Designing a nanobody against an RrF2 family regulator

The binder covers a mostly helical surface of an RrF2 family transcriptional regulator from Bacillota, where aromatic and aliphatic side chains lie among charged ones. The binder is a nanobody, and each chain is numbered sequentially, without an antibody numbering scheme. All structures and changes in binding here are computed, and none has been confirmed by measurement.

Target sequence: MNKSTDYAIRILLYLGTKEGVWNTGDISKAMKIPEREASSLLKELTSVEVLKSTRGKHGGYTLSRNLENISMYDVISWTTKDTQIHACLKHPDECSRNYTESCKVRKCFRDLQVLVENKLQSITLDEFI

Starting binder: QVQLQESGGGLVQAGGSLRLSCAVSGSSFSSLIMDWYRQAPGKQRELVASLDTDGDTYYADSVKGRFTITRDNAKNTVYLQMNSLKPEDTAVYYCHARPEFGDKLPGHYRYWGQGTQVTVSS

Backbone model:
């Protein structure tokens, strides 16, 4: 799990367990996240509409949905570029062998990838509070 | 916001066939992975079939060779063709849509249909 995923989980758990609107500084201090990283992630999470931002002197961030409706699948998707367990799933022509063997090996990794994705969807953030 | 509505369920004799349909409304249908799940009484919901945006498929072992998932991007509809049905296939079948893993699209809700009952009599 990369640092962005870990930080995003902290932000979402914080906002999901606190009432009110919280600014970047509050979240950074409470969750021990460098302010620059917190600012970047808050913008990213707002762009995918899991957070709402409120402007102004007392503005900040709130969740757009309950933690039970945010899965590990979602958080990893928002914070990670490379989500495939094997390169041939992204680039079929990079499978190493003849077409017949490549199809069987790729199918094996495809099936495994789907099972991993299914499991990650079943893990919701409300499980960590 | 994506909305899903299943149809095509019903009562069928063992060995028979049924085709489920799932109409998908909202943007980005062609960029969504489409899944079919089922849940029998007293059992956990299980993944039955999955179809990604490149046409790659997944099938649970219990349905391989009998079920076929397809999509029609022009009609924003996904299908589950179920052949050689068994009493064990009796369940509520749910259509499910998700963005590709790693995709940063809005619509991070679990997009579930209401379900359609399939009952296979012996």
């Amino acid at each position: 799990m990369n640092k962005s995923t870990d930080y995003a989980i902290r932000i979402l758990l914080y906002l999901g367990t606190k009432e009110g609107v919280w600014n970047t500084g509050d979240i950074s201090k409470a969750m021990k996240i460098p302010e620059r990283e917190a600012s970047s992630l808050l913008k990213e999470l707002t762009s995918v509409e899991v957070l709402k931002s409120t402007r102004g002197k007392h503005g900040g961030y709130t969740l757009s949905r309950n933690l039970e409706n945010i899965s590990m699948y979602d958080v990893i998707s928002w914070t990670t570029k490379d989500t495939q367990i094997h390169a041939c799933l992204k680039h079929p022509d990079e499978c190493s062998r003849n077409y017949t063997e490549s199809c069987k090996v790729r199918k094996c990794f495809r099936d495994l990838q789907v099972l991993v994705e299914n499991k990650l969807q079943s893990i919701t953030l409300d499980e960590f509070i | 916001q994506v909305q899903l509505q299943e149809s095509g369920g019903g009562l069928v004799q063992a060995g028979g066939s049924l085709r489920l349909s799932c109409a998908v409304s909202g943007s980005s249908f062609s960029s969504l992975i489409m899944d079919w799940y089922r849940q029998a009484p007293g059992k956990q919901r299980e993944l039955v079939a999955s179809l990604d945006t490149d046409g790659d498929t997944y099938y649970a072992d219990s349905v391989k060779g009998r079920f076929t998932i397809t999509r029609d991007n022009a009609k924003n509809t996904v299908y589950l063709q179920m052949n050689s049905l068994k009493p064990e296939d009796t369940a509520v079948y749910y259509c499910h849509a998700r963005p590709e893993f790693g995709d940063k699209l809005p619509g991070h809700y679990r997009y579930w249909g209401q379900g359609t009952q399939v009952t296979v009599s012996s």

At the start, the binder's CDR2 loop lies along target residues R106 to L115, while its framework touches target N118. Its CDR3 loop reaches across target Y73, S77 and W78 to E44. Each step mutates the running best, initially this design, and is compared with it.

1. Is this binder improved by D56N+R110K? It appears not; predicted binding stays about the same, and the starting design is kept. In CDR2, the neutral N56 still rests against target R110 but gives up the salt bridge to target R106. In CDR3, the binder's K110 leaves target Q121 for a hydrogen bond to S71 and a salt bridge to D74. Binder K64 also loses its salt bridge to target D111. Gains and losses may roughly cancel.

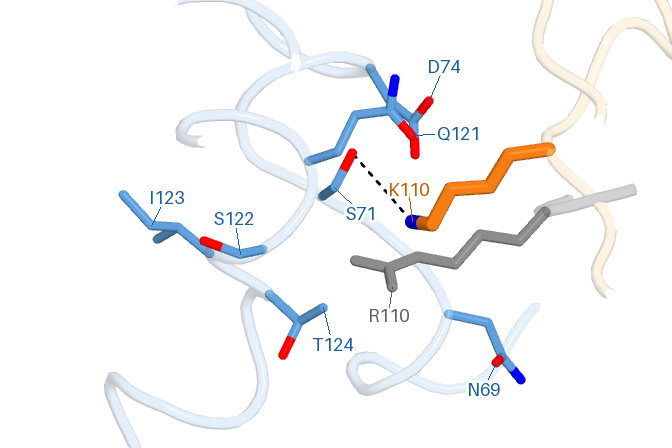
Binder R110K near target S71, D74 and Q121, with the old side chain gray, the new one orange and target residues blue. Throughout, dashed lines are the polar contacts of just the one model drawn; the text follows the consensus of the predictions, so the two can differ.

2. How does predicted affinity change with P99V+F101W+P106G+Y109S? It falls sharply, and no reliable binding pose emerges. In the starting CDR3, F101 nestles among target Y73, I76, T83, E117 and L120, while P99 makes a backbone hydrogen bond to Y73. Binder P106 and Y109 touch target E49 and R65, respectively. Tryptophan may be too bulky, or losing two prolines may loosen the loop, but these causes cannot be separated.

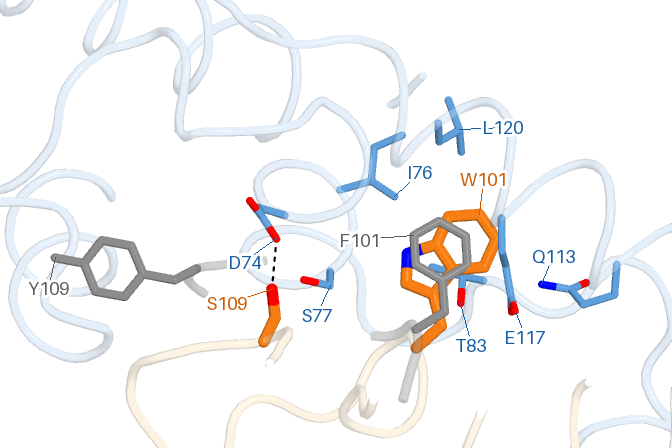
Binder F101W and Y109S, shown with target D74, I76, T83 and L120.

3. Is R110K alone good or bad for predicted binding? Bad, so arginine stays. The lysine hydrogen-bonds to target S71 and the backbone of Q121, but lacks both arginine's packing against Q121 and the D74 salt bridge seen in step 1. Arginine's broad, flat tip may suit this surface better. The comparison also suggests that D56N offset the cost in step 1.

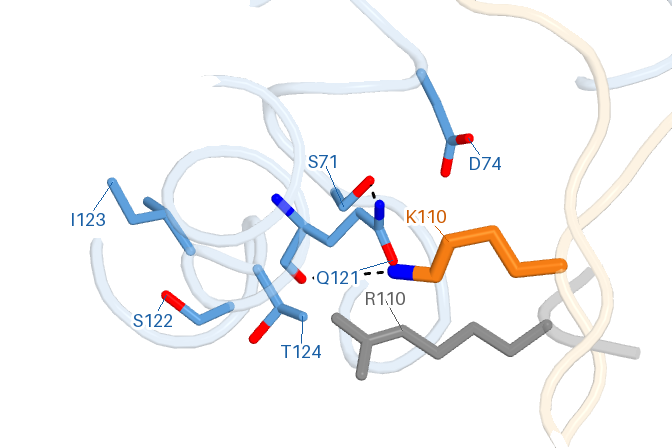
Binder R110K beside target S71, D74 and Q121.

4. Does Y58I+L105K improve the binder? It appears not; predicted binding worsens greatly, and the binder cannot be placed with confidence. Y58 in CDR2 lays its ring over target D111, V114 and L115, whereas L105 in CDR3 has no lasting contact. The smaller, branched isoleucine probably covers that patch poorly, though the new charge at 105 could also contribute.

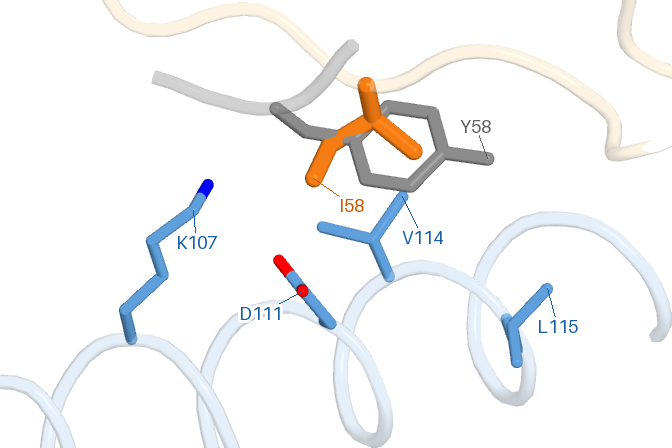
Binder Y58I near target K107, D111, V114 and L115.

5. What happens to predicted affinity with F101P+G102K+L105G+Y109F? It drops steeply, leaving no trustworthy model of the complex. In the running best, the CDR3 backbone hydrogen-bonds to target Y73 and T83 at F101, and to S77 at G102. Proline cannot donate a backbone hydrogen bond, and lysine adds bulk where the loop runs close to the target. Either could be disruptive, and the other two mutations cannot be excluded.

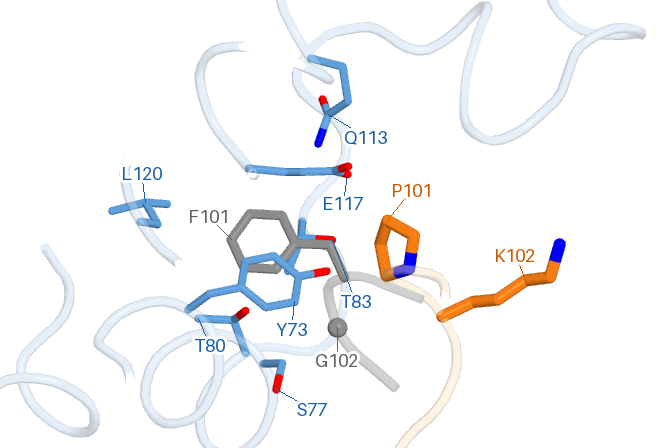
Binder F101P and G102K near target Y73, S77 and T83.

6. Good or bad for binding: D56N+F101L+L105F+G107M? Good, by prediction, and this becomes the running best. L101 keeps phenylalanine's backbone hydrogen bonds and packs against the same target residues, so an aromatic ring seems unnecessary there. F105 only grazes target V48, and M107 has no steady partner. Binder R110 trades its hydrogen bond to target Q121 for a salt bridge to D74, while the salt bridges to target R106 and D111 disappear, as in step 1. The contacts do not clearly explain the gain, and no single mutation can claim it.

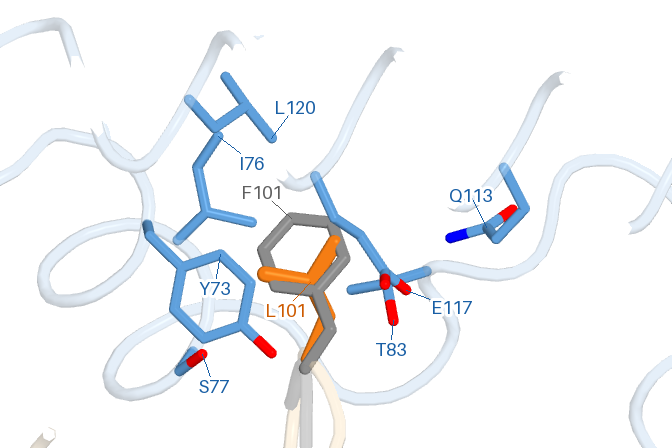
Binder F101L among target Y73, I76, T83, E117 and L120.

7. Is the binder improved by P99V+G102A+F105P+H108F? It appears not; predicted binding is far weaker, with no dependable pose. Binder F105 and H108 only brush target V48 and R65, but P99 and G102 make backbone hydrogen bonds to target Y73 and S77. Since proline and glycine strongly influence backbone shape, these mutations together may bend CDR3 away from its partners.

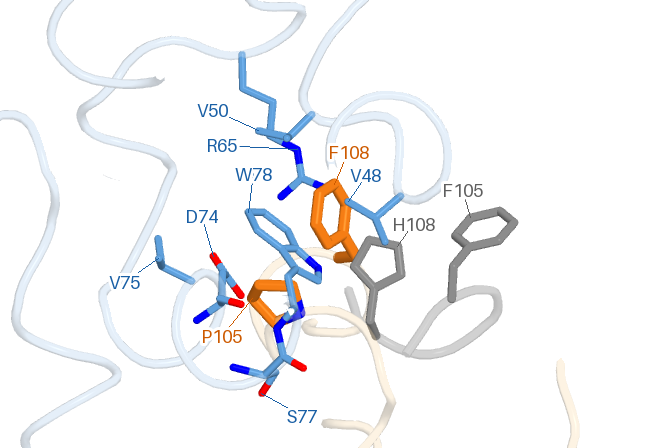
Binder H108F and F105P laid onto the earlier design's pose, near target V48, R65 and W78.

8. How does predicted affinity respond to L101N? It falls a long way, and the pose becomes uncertain. Asparagine is close to leucine in size, but brings a polar amide to a site lined partly by target Y73, I76 and L120. The likely lesson is that this site needs a hydrophobic side chain, as both phenylalanine and leucine provide.

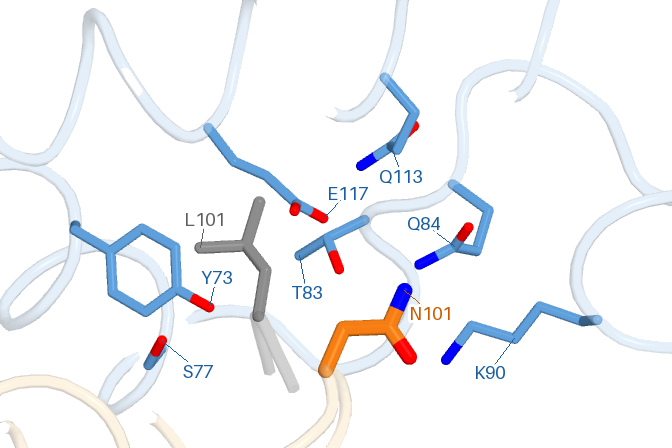
Binder L101N laid onto the earlier design's pose, near target Y73, T83 and E117.

9. Is R98Y good or bad for predicted binding? Very bad, and no convincing complex is found. At the base of CDR3, R98 hydrogen-bonds to target Y73 and forms a salt bridge with E117. Tyrosine has neither the positive charge nor the flexibility of arginine, so it probably cannot serve both partners.

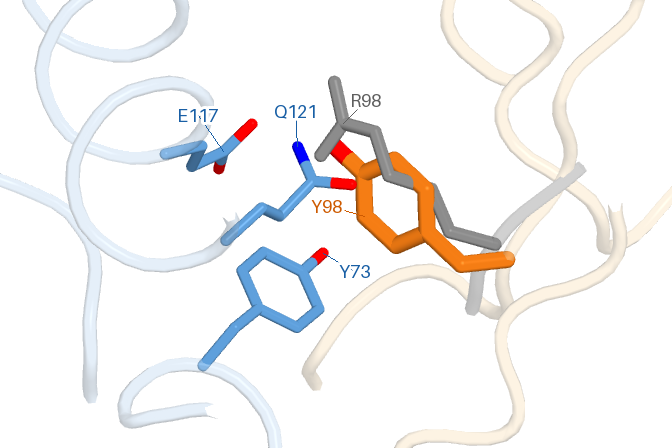
Binder R98Y laid onto the earlier design's pose, near target Y73, E117 and Q121.

10. Does G102S improve the binder? It appears not; predicted binding worsens severely, and the binder's placement is unresolved. G102 hydrogen-bonds to target S77 through its backbone, which serine could do in principle. The loop may therefore need glycine's unusual backbone angles, or may have no room for a side chain. Either reading fits steps 5 and 7, whose variants carried lysine and alanine here.

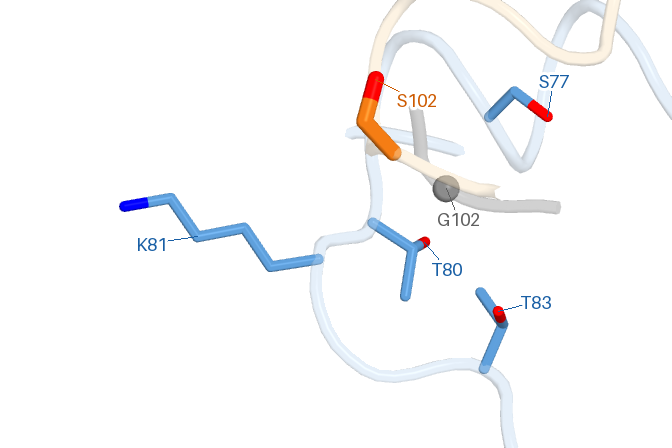
Binder G102S laid onto the earlier design's pose, near target S77, T80 and T83.

11. What does L101G do to predicted affinity? It lowers it greatly, again without a credible pose. Glycine retains the backbone groups that bond to target Y73 and T83, but removes the side chain that packs against them and against I76, E117 and L120. Together with step 8, this suggests that the site must be filled with something nonpolar.

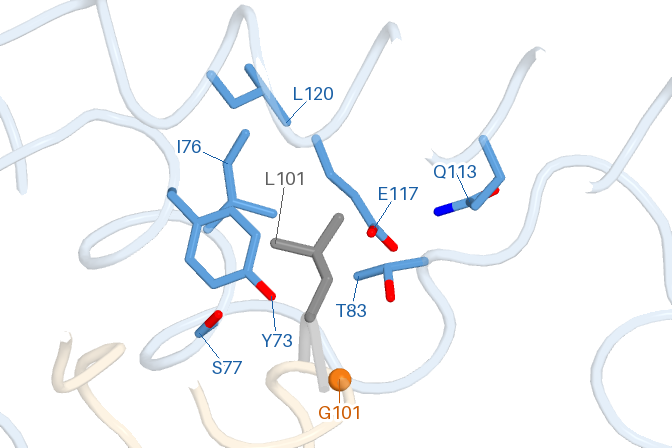
Binder L101G laid onto the earlier design's pose, near target Y73, I76 and L120.

12. Good or bad for binding: E100P+K104R? The prediction is good, and both CDR3 mutations enter the running best. R104 keeps lysine's salt bridge to target E44, and adds a hydrogen bond to S47 and packing against V48. Arginine's larger tip can engage several neighbors at once. P100, like the glutamate before it, scarcely touches target Y73 and S77, but may stiffen the loop. Either mutation or both could be responsible.

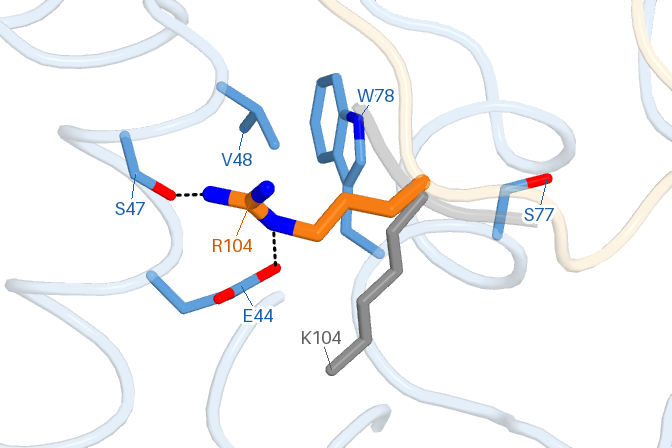
Binder K104R beside target E44, S47, V48 and W78.

13. Is the binder improved by P106A? It appears so; predicted binding strengthens, and this is the new running best. The proline lay against target E49, whereas the alanine lies against Y73, and the neighboring contacts shift too. The backbone hydrogen bond to target W78 passes from binder F105 to R104, which packs less against E44 but keeps the salt bridge. Binder M107 moves from target I70 to D74, and binder H108 gains a hydrogen bond to the backbone of target V48. Removing proline's constraint seems to let CDR3 settle into a better fit.

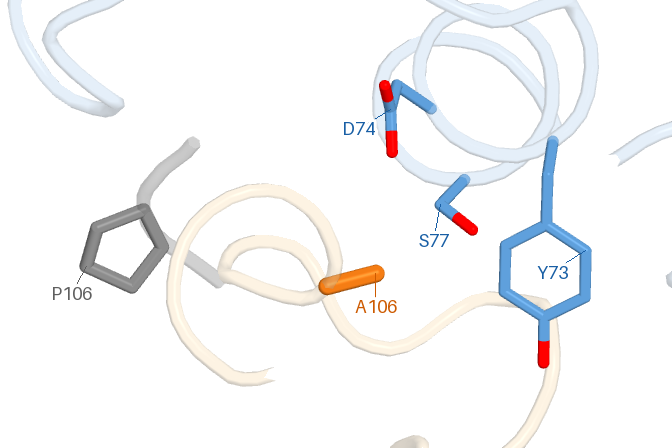
Binder P106A near target Y73, D74 and S77, with the old binder laid onto the new pose.

14. How does predicted affinity change with M107G? It falls, so methionine stays. Although it had no steady contact when introduced, binder M107 now packs against target V50, R65, D74 and W78. Glycine offers only a backbone hydrogen bond to R65, which apparently does not make up for the lost packing.

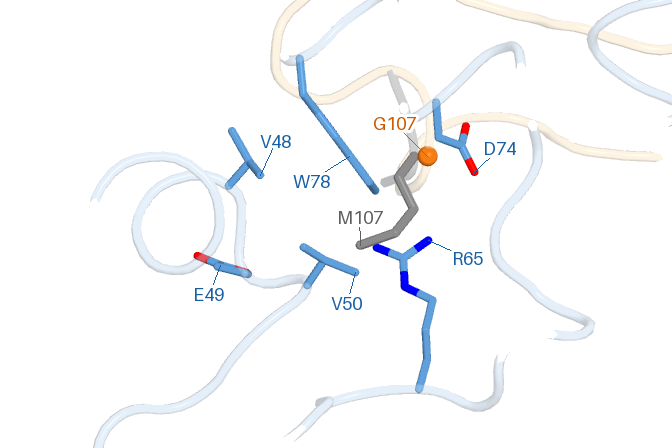
Binder M107G among target V50, R65, D74 and W78.

15. Is N56D+T57R good or bad for predicted binding? Neither good nor bad, and the running best is unchanged. In CDR2, D56 restores the salt bridge to target R106, and binder D52 gains one to target R110. R57 makes the same backbone hydrogen bond to target K107 as threonine did. The salt bridges may be worth little in water, or placing arginine beside this positive patch may cancel their benefit.

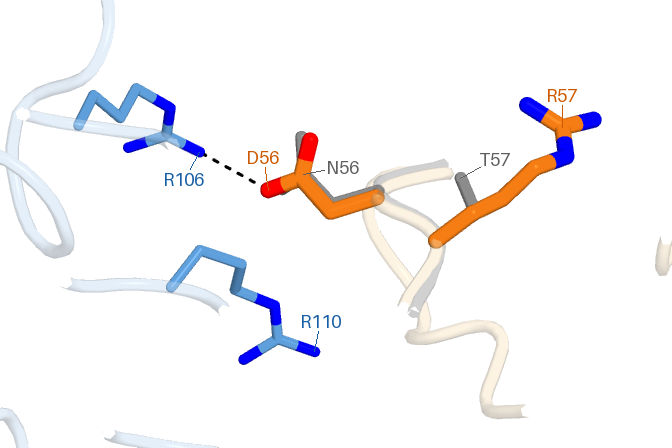
Binder N56D and T57R near target R106 and R110.

16. Does R104N improve the binder? It appears not; predicted binding worsens drastically, with no well-defined pose. Binder R104 forms a salt bridge with target E44, hydrogen-bonds to S47 and packs against V48, while its backbone bonds to W78. Asparagine is short and neutral. Since lysine also reached E44, this position probably needs length and positive charge.

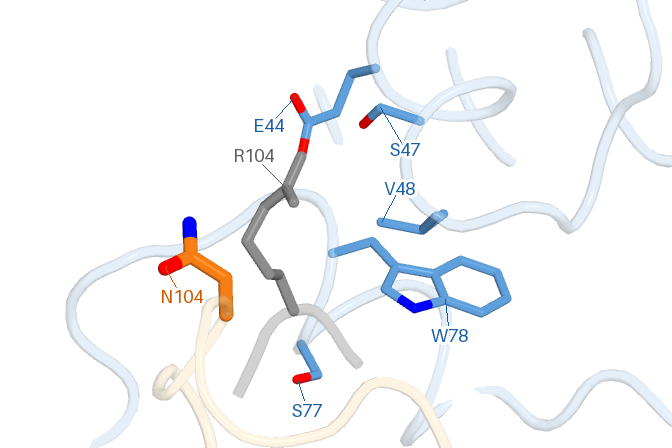
Binder R104N near target E44, S47, V48 and W78.

The best design overall comes from step 13 and carries D56N+E100P+F101L+K104R+L105F+P106A+G107M. It is predicted to bind far better than the starting design, with a confidently modelled interface.

Final binder: QVQLQESGGGLVQAGGSLRLSCAVSGSSFSSLIMDWYRQAPGKQRELVASLDTDGNTYYADSVKGRFTITRDNAKNTVYLQMNSLKPEDTAVYYCHARPPLGDRFAMHYRYWGQGTQVTVSS

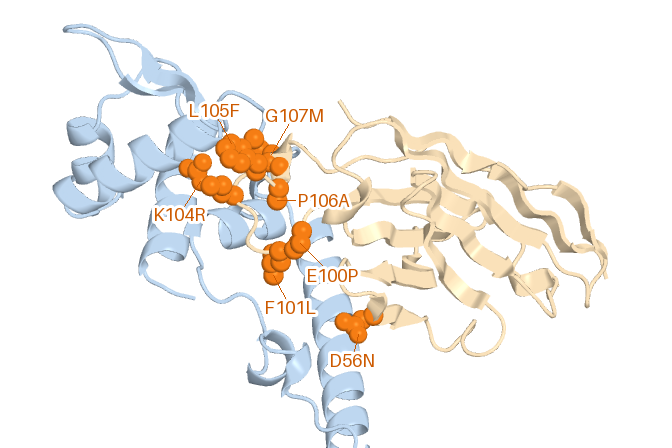
The whole final complex, with the target pale blue, the binder pale orange and side chains that differ from the start as orange spheres.

For this target, the predictions favor a closely fitted CDR3 with hydrophobic anchors and well-placed positive charges. Binder position 101 needs a nonpolar side chain, such as leucine or phenylalanine, against target Y73, I76 and L120, and M107 is favored against target V50 and W78. Arginine suits binder position 98 opposite target E117, position 104 opposite E44, and position 110 near D74. Glycine at binder position 102 and alanine at 106 appear to give the loop its preferred shape.

Outside CDR3, the models keep binder Y58 over target V114 and L115, and binder Y37 and L47 against target N118, although none of these was tested alone. Extra salt bridges from CDR2 bring no clear predicted gain. The predictions argue against a polar or missing side chain at binder position 101, any side chain at 102, losing the positive charge at 98 or 104, and stripping 107 back to glycine.